# A nanobody against the Pseudomonas pyocin activator PrtN

The nanobody covers a surface built from three stretches of a Pseudomonas PrtN family protein: the N-terminal helix, a helix end with its adjoining loop, and the C-terminal helix and tail. All structures and binding effects here are computed, and only experiments could confirm them.

Target sequence: MSETLDQLRQEWPTAHPTLAAVRERYFSHLGSDRALIRRINSGTIPLKFHRTGGTRQGTAFVYLRDLAEYLDSIQKQAA

Starting nanobody: QVQLVESGGGLVQAGGSLRLSCAVSGRTSSLLAMGWFRQAPGKEREFVAGINLIGGYTYVADSAKGRFTISRDNAKNSVYLQMDSLKPEDTALYYCAATTRLIPRWSELESAANYWGQGTQVTVSS

The predicted pose of the binder on its target:
Amino acid sequence: MSETLDQLRQEWPTAHPTLAAVRERYFSHLGSDRALIRRINSGTIPLKFHRTGGTRQGTAFVYLRDLAEYLDSIQKQAA
Amino acid sequence: QVQLVESGGGLVQAGGSLRLSCAVSGRTSSLLAMGWFRQAPGKEREFVAGINLIGGYTYVADSAKGRFTISRDNAKNSVYLQMDSLKPEDTALYYCAATTRLIPRWSELESAANYWGQGTQVTVSS
Repeated sequence: MSETLDQLRQEWPTAHPTLAAVRERYFSHLGSDRALIRRINSGTIPLKFHRTGGTRQGTAFVYLRDLAEYLDSIQKQAA
Repeated sequence: QVQLVESGGGLVQAGGSLRLSCAVSGRTSSLLAMGWFRQAPGKEREFVAGINLIGGYTYVADSAKGRFTISRDNAKNSVYLQMDSLKPEDTALYYCAATTRLIPRWSELESAANYWGQGTQVTVSS
């Protein structure tokens, strides 16, 4: 288990913040939630998200464990 | 807004050590990555070391690998550059930088940085 998930649990009051809150914190260069979702759906951002109630009308959210996995994956970087 | 203040520079003999500090104040929770750059007279500014503030991953440029270590102290809102086995070619003005963006490569930190310190001089004499 990475230090990343522990840090996220200290930062966020919930285990599943909304996708909007995640975008605002980590993807602030993207101007909308739709822009983030488009990149997730295309595979450019390999981050999982879900919707409340499991329906397309539900509010999009992200589990911290999945966010931690994504953050760890991109931090394996070459200079 | 975030402010970065470097300290710890000075004059040191080759083979010696220095520890640079970058004190961070303001809205520090918005920062995602920080790093150190240096610029010698007549040369372009170059990346030295970086740290991701979520997860703590670090990277050190080849010219400093094995000699420099970047670390952080969250309680003090500070990032450090420990410089050992210093060489005259390490002489430069050292800058701390910080970004609110996720960066997939350390080469992106310079252009992504939202905040820069004023720099601290390191002079290594032979």

Numbering is sequential along each chain, rather than by an antibody scheme. At the outset, CDR1 meets target R25 and Y26, CDR2 runs from target Q7 to the tail, and L102 of CDR3 rests against target Y26, F27, L71 and I74. Every mutation is in the nanobody, and each variant is compared with its parent, the best design so far.

## The edges of the site

What happens with S30D/P104W, given that S30 makes a backbone hydrogen bond with target R25 and P104 grazes target I74 and Q77?

The variant ranks far worse and cannot be placed reliably on the target. The new charge or the bulky ring could be responsible, but their effects cannot be separated.

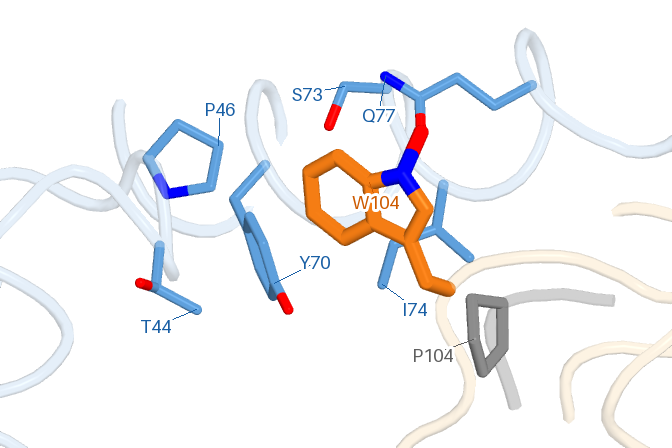
P104W near target Y70, I74 and Q77, with the old side chain gray, the new one orange and target residues blue. Only one of the repeated predictions is pictured each time, with dashes for its possible hydrogen bonds; some don't hold up in repeat predictions, and the text doesn't count them.

How does L53I fare, where the leucine has a backbone hydrogen bond with target Q7?

It ranks about the same and is not kept. The bond persists, presumably because it depends little on side-chain branching.

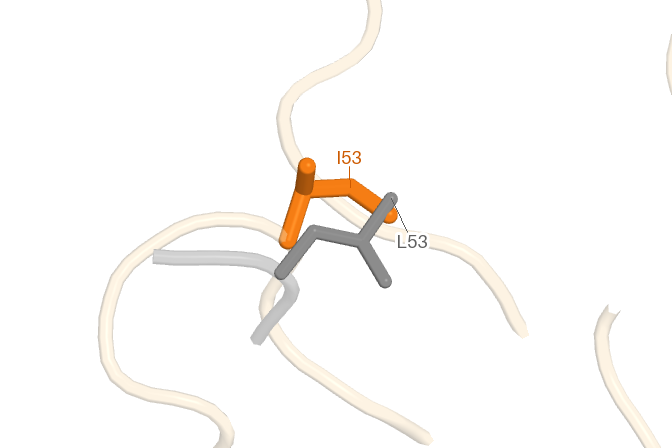
L53I, with no target residue close enough to be drawn.

L31 brushes target R25, and Y59 lies against target A79. What does L31R/Y59V do?

It is a poorer predicted binder, with no dependable binding geometry. Arginine may repel target R25, or valine may be too short to reach the tail.

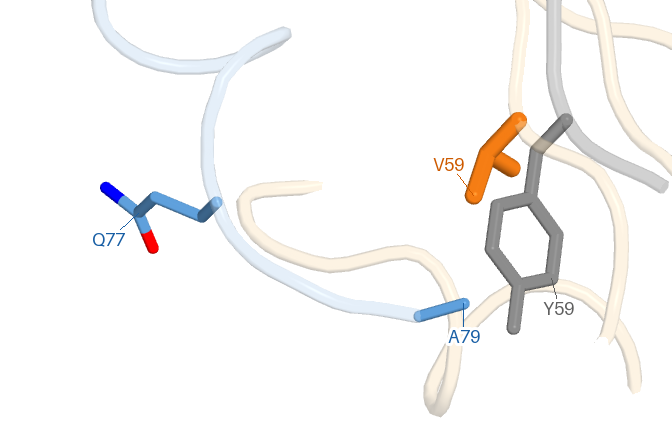
Y59V beside target Q77 and A79.

N52 leans on target Q75. How does N52K compare?

Predicted binding is essentially unchanged, and the parent stays. Lysine still touches target Q75, suggesting room for a longer polar side chain in this pose.

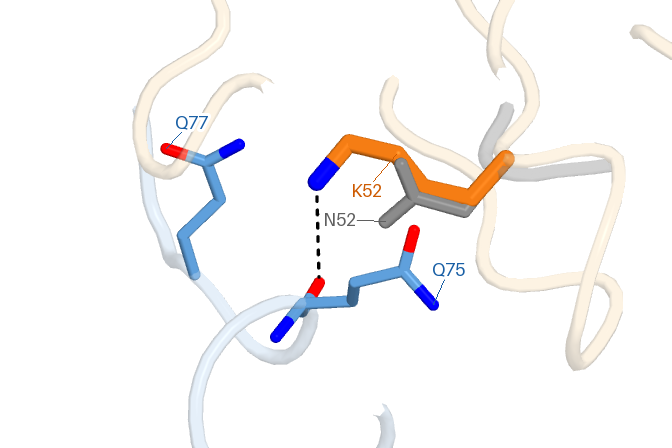
N52K beside target Q75 and Q77.

What about L32P/I103V, when L32 contacts target Y26 and I103 has no consistent partner?

The variant is far less likely to bind, by the model, and no convincing complex emerges. Proline may distort CDR1 and give up the leucine's nonpolar contact, though the valine could also contribute.

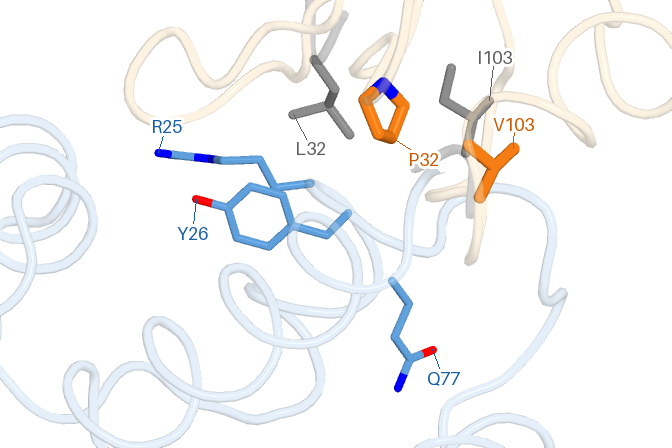
L32P/I103V with target R25, Y26 and Q77.

## The helical face

G55 forms a backbone hydrogen bond with target Q7. What follows from G55T?

The variant outperforms its parent in silico and replaces it. Threonine settles against target T4 and L71, and the pose shifts. Nanobody I54 now touches target Y26 and L71, and N52 hydrogen-bonds to target Q75. The backbone bonds from L53 to target Q7 and from I54 to target Q75 disappear, as does Y57's contact with that glutamine. Better nonpolar packing probably outweighs these losses.

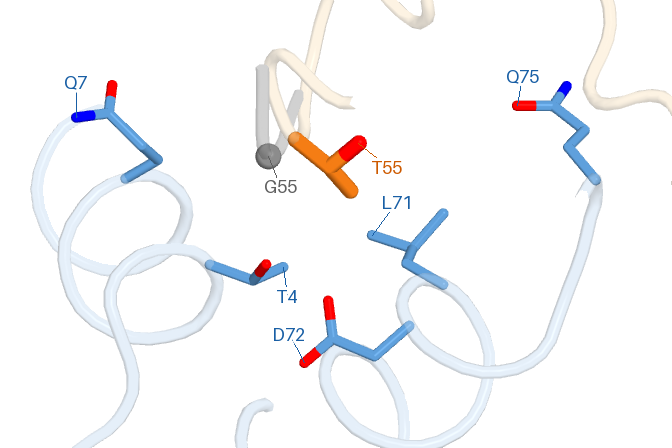
G55T among target T4, Q7, L71, D72 and Q75.

## The loop after Y26 and its neighbors

R101 in CDR3 rests against target H29. What is the effect of R101F?

This is a better predicted binder and becomes the parent. Phenylalanine contacts both F27 and H29 on the target, while nanobody T100 gains a backbone hydrogen bond with target S28. A ring plausibly suits these aromatic neighbors better than a flexible, charged chain.

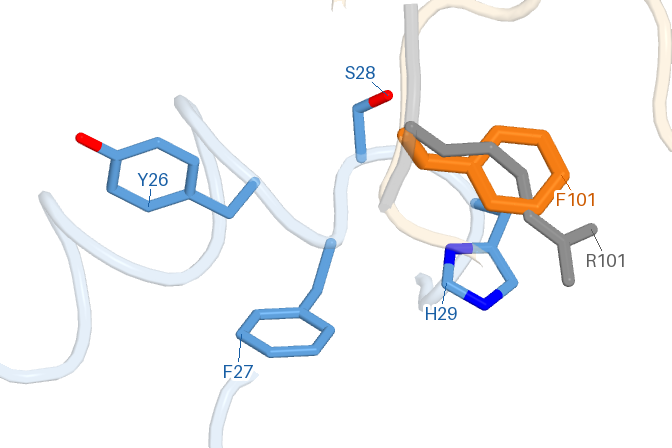
R101F with target Y26, F27, S28 and H29.

How does T100Y perform, replacing the threonine now bonded to target S28?

It ranks far worse, and its placement becomes uncertain. As this is the only mutation, the likely explanation is that tyrosine crowds the interface or disturbs the shape of CDR3.

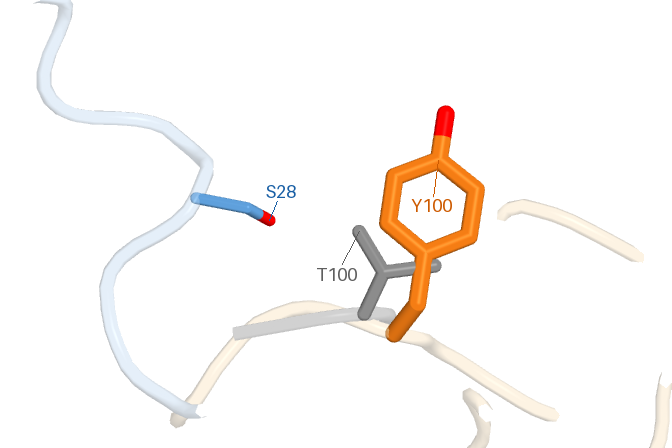
T100Y beside target S28.

L102 shares a backbone hydrogen bond with target Y26 and touches target Y26, F27, Y70, L71 and I74. What happens with T100Y/L102I, which also changes the partner of target S28?

The variant underperforms badly in silico, without a reliable pose. T100Y does that alone, so this says little about isoleucine.

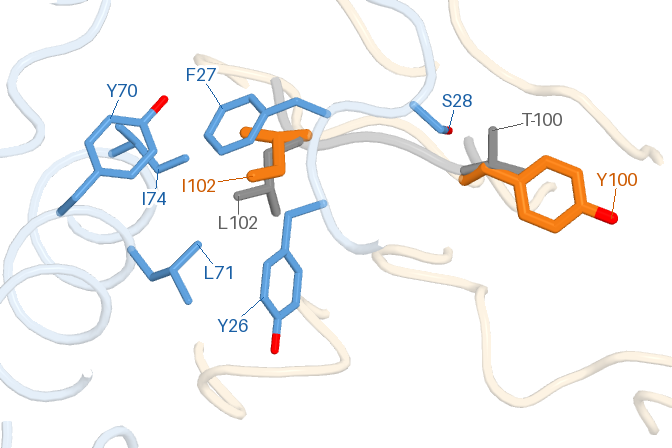
T100Y/L102I with target Y26, F27, S28, Y70, L71 and I74.

L102F/R105K alters the same leucine and an arginine lying against target A79. How does it rank?

It ranks far worse, with no trustworthy arrangement on the target. Lysine preserves the charge, which makes crowding by phenylalanine a reasonable but unproven suspect.

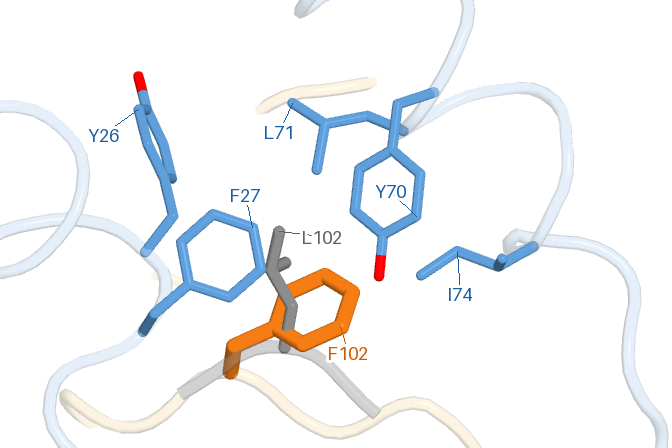
L102F amid target Y26, F27, Y70, L71 and I74.

S29 makes a backbone hydrogen bond with target R25. What does S29Y change?

The variant ranks level with the parent, which is retained. The bond survives, and the ring apparently adds nothing useful.

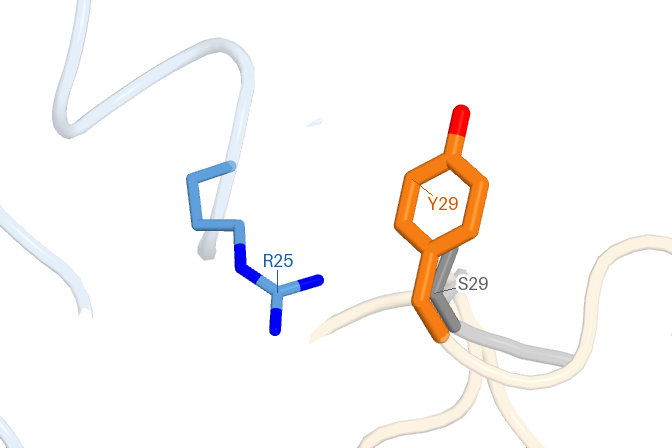
S29Y beside target R25.

## The tail and the hydrophobic patch

N52 and W106 both touch target Q75 and hydrogen-bond to it, W106 to its backbone. W106 also pairs backbones with target Q77. What comes of N52D/W106Y?

It is a much poorer predicted binder and finds no well-defined pose. Aspartate loses the amide's hydrogen-bond donor, and tyrosine lacks the indole's shape and NH, so either could loosen the hold on target Q75.

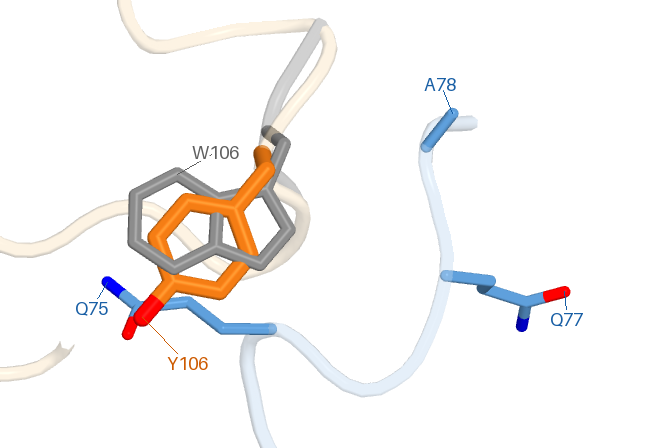
W106Y, laid onto the earlier design's pose, with target Q75, Q77 and A78.

How does L102F/W106F fare, changing the leucine in the target's hydrophobic patch and the tryptophan on its tail?

It is far less likely to bind, by the model, and its position is unresolved. Phenylalanine at 106 cannot donate a side-chain hydrogen bond, while at 102 it may be too large. Neither mutation is tested alone.

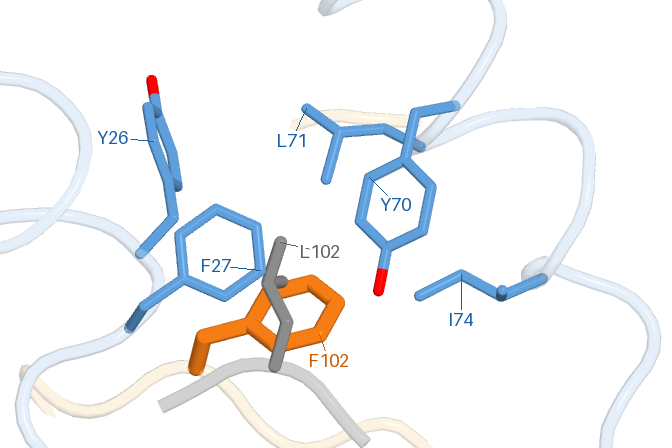
L102F with target Y26, F27, Y70, L71 and I74.

Y57 sits against target D72, and R105 against target A79. What does Y57E/R105L bring?

The variant ranks far worse, even though glutamate forms a salt bridge with target K76 and leucine keeps the A79 contact. Nanobody T100 loses its bond to target S28, and F101 its contact with target F27. An acid near target D72 may be unfavorable, but the contacts do not settle the cause.

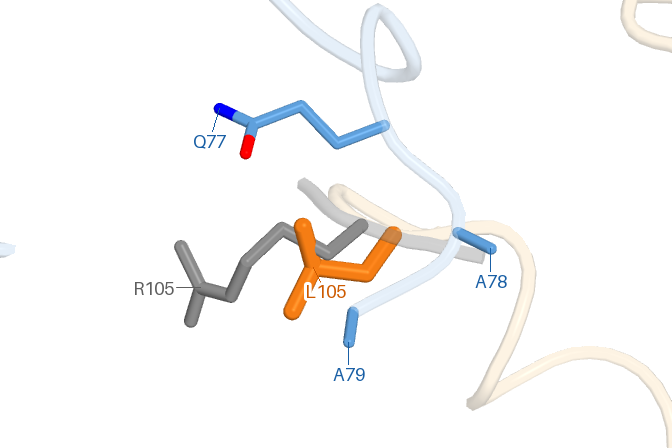
R105L beside target Q77, A78 and A79.

T55 touches target T4 and L71. How does T55I compare?

It underperforms by a wide margin in silico. Isoleucine keeps only the T4 contact. Nanobody Y57 regains target Q75, but the hydrogen bonds from S29 to target R25 and from N52 to target Q75 are lost, along with Y59's contact with target Q77. Since threonine beats both glycine and isoleucine, the site seems to suit a compact side chain, perhaps helped by a hydroxyl.

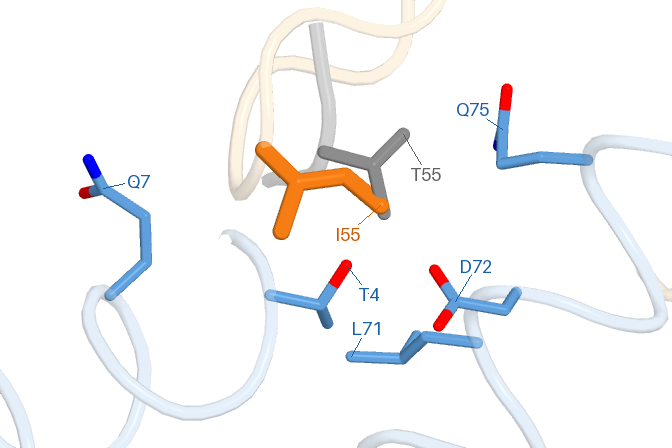
T55I among target T4, Q7, L71, D72 and Q75.

What results from Y57H/L102I, which changes the ring against target D72 and the leucine in the hydrophobic patch?

The variant ranks better and is carried forward. Histidine stays against target D72. Isoleucine keeps the backbone bond to target Y26 but rests only on Y26 and L71. The links from T100 to target S28 and from F101 to target F27 also vanish. The contacts do not explain the gain, and neither mutation can be credited alone.

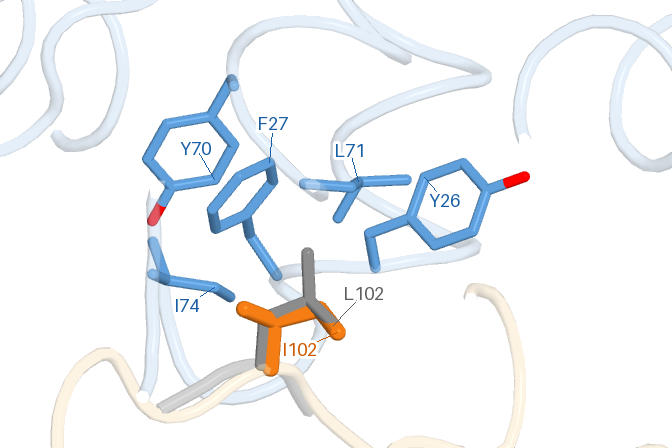
L102I with target Y26, F27, Y70, L71 and I74.

## What this surface asks of a binder

The best design carries G55T/Y57H/R101F/L102I. It is a far better predicted binder than the start, with a confidently modelled interface.

Final nanobody: QVQLVESGGGLVQAGGSLRLSCAVSGRTSSLLAMGWFRQAPGKEREFVAGINLITGHTYVADSAKGRFTISRDNAKNSVYLQMDSLKPEDTALYYCAATTFIIPRWSELESAANYWGQGTQVTVSS

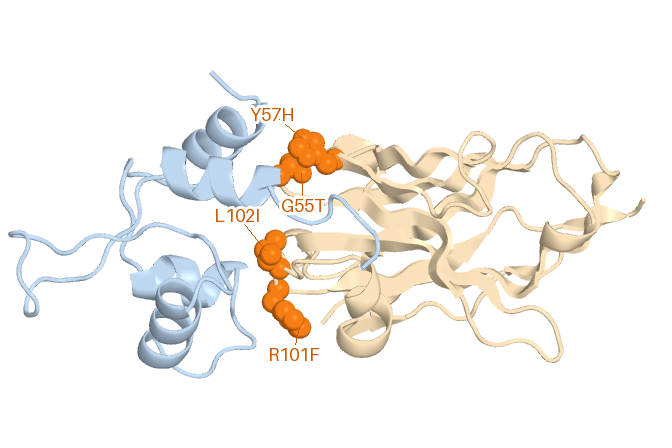
The final complex, with the target pale blue, the nanobody pale orange and side chains that differ from the start as orange spheres.

The predictions favor covering target Y26 and L71 with aliphatic side chains at nanobody positions 54 and 102, with L32 also against Y26. They favor a compact threonine at 55, facing target T4 and L71, and an aromatic ring at 101, beside target H29. Histidine at 57 suits target D72, at least together with I102.

Along the target's tail, the favored design holds Q75 with N52 and W106, and CDR3 residues 103, 104, 106 and 107 hydrogen-bond to Q75 or A78, largely through backbone atoms. Positions 29, 52 and 53 tolerate the single substitutions tried, without gain.

The clearest things to avoid are tyrosine at 100 and isoleucine at 55. Phenylalanine at 102, proline at 32, glutamate at 57 and replacements for W106 are also suspect, though each appears only in double mutants.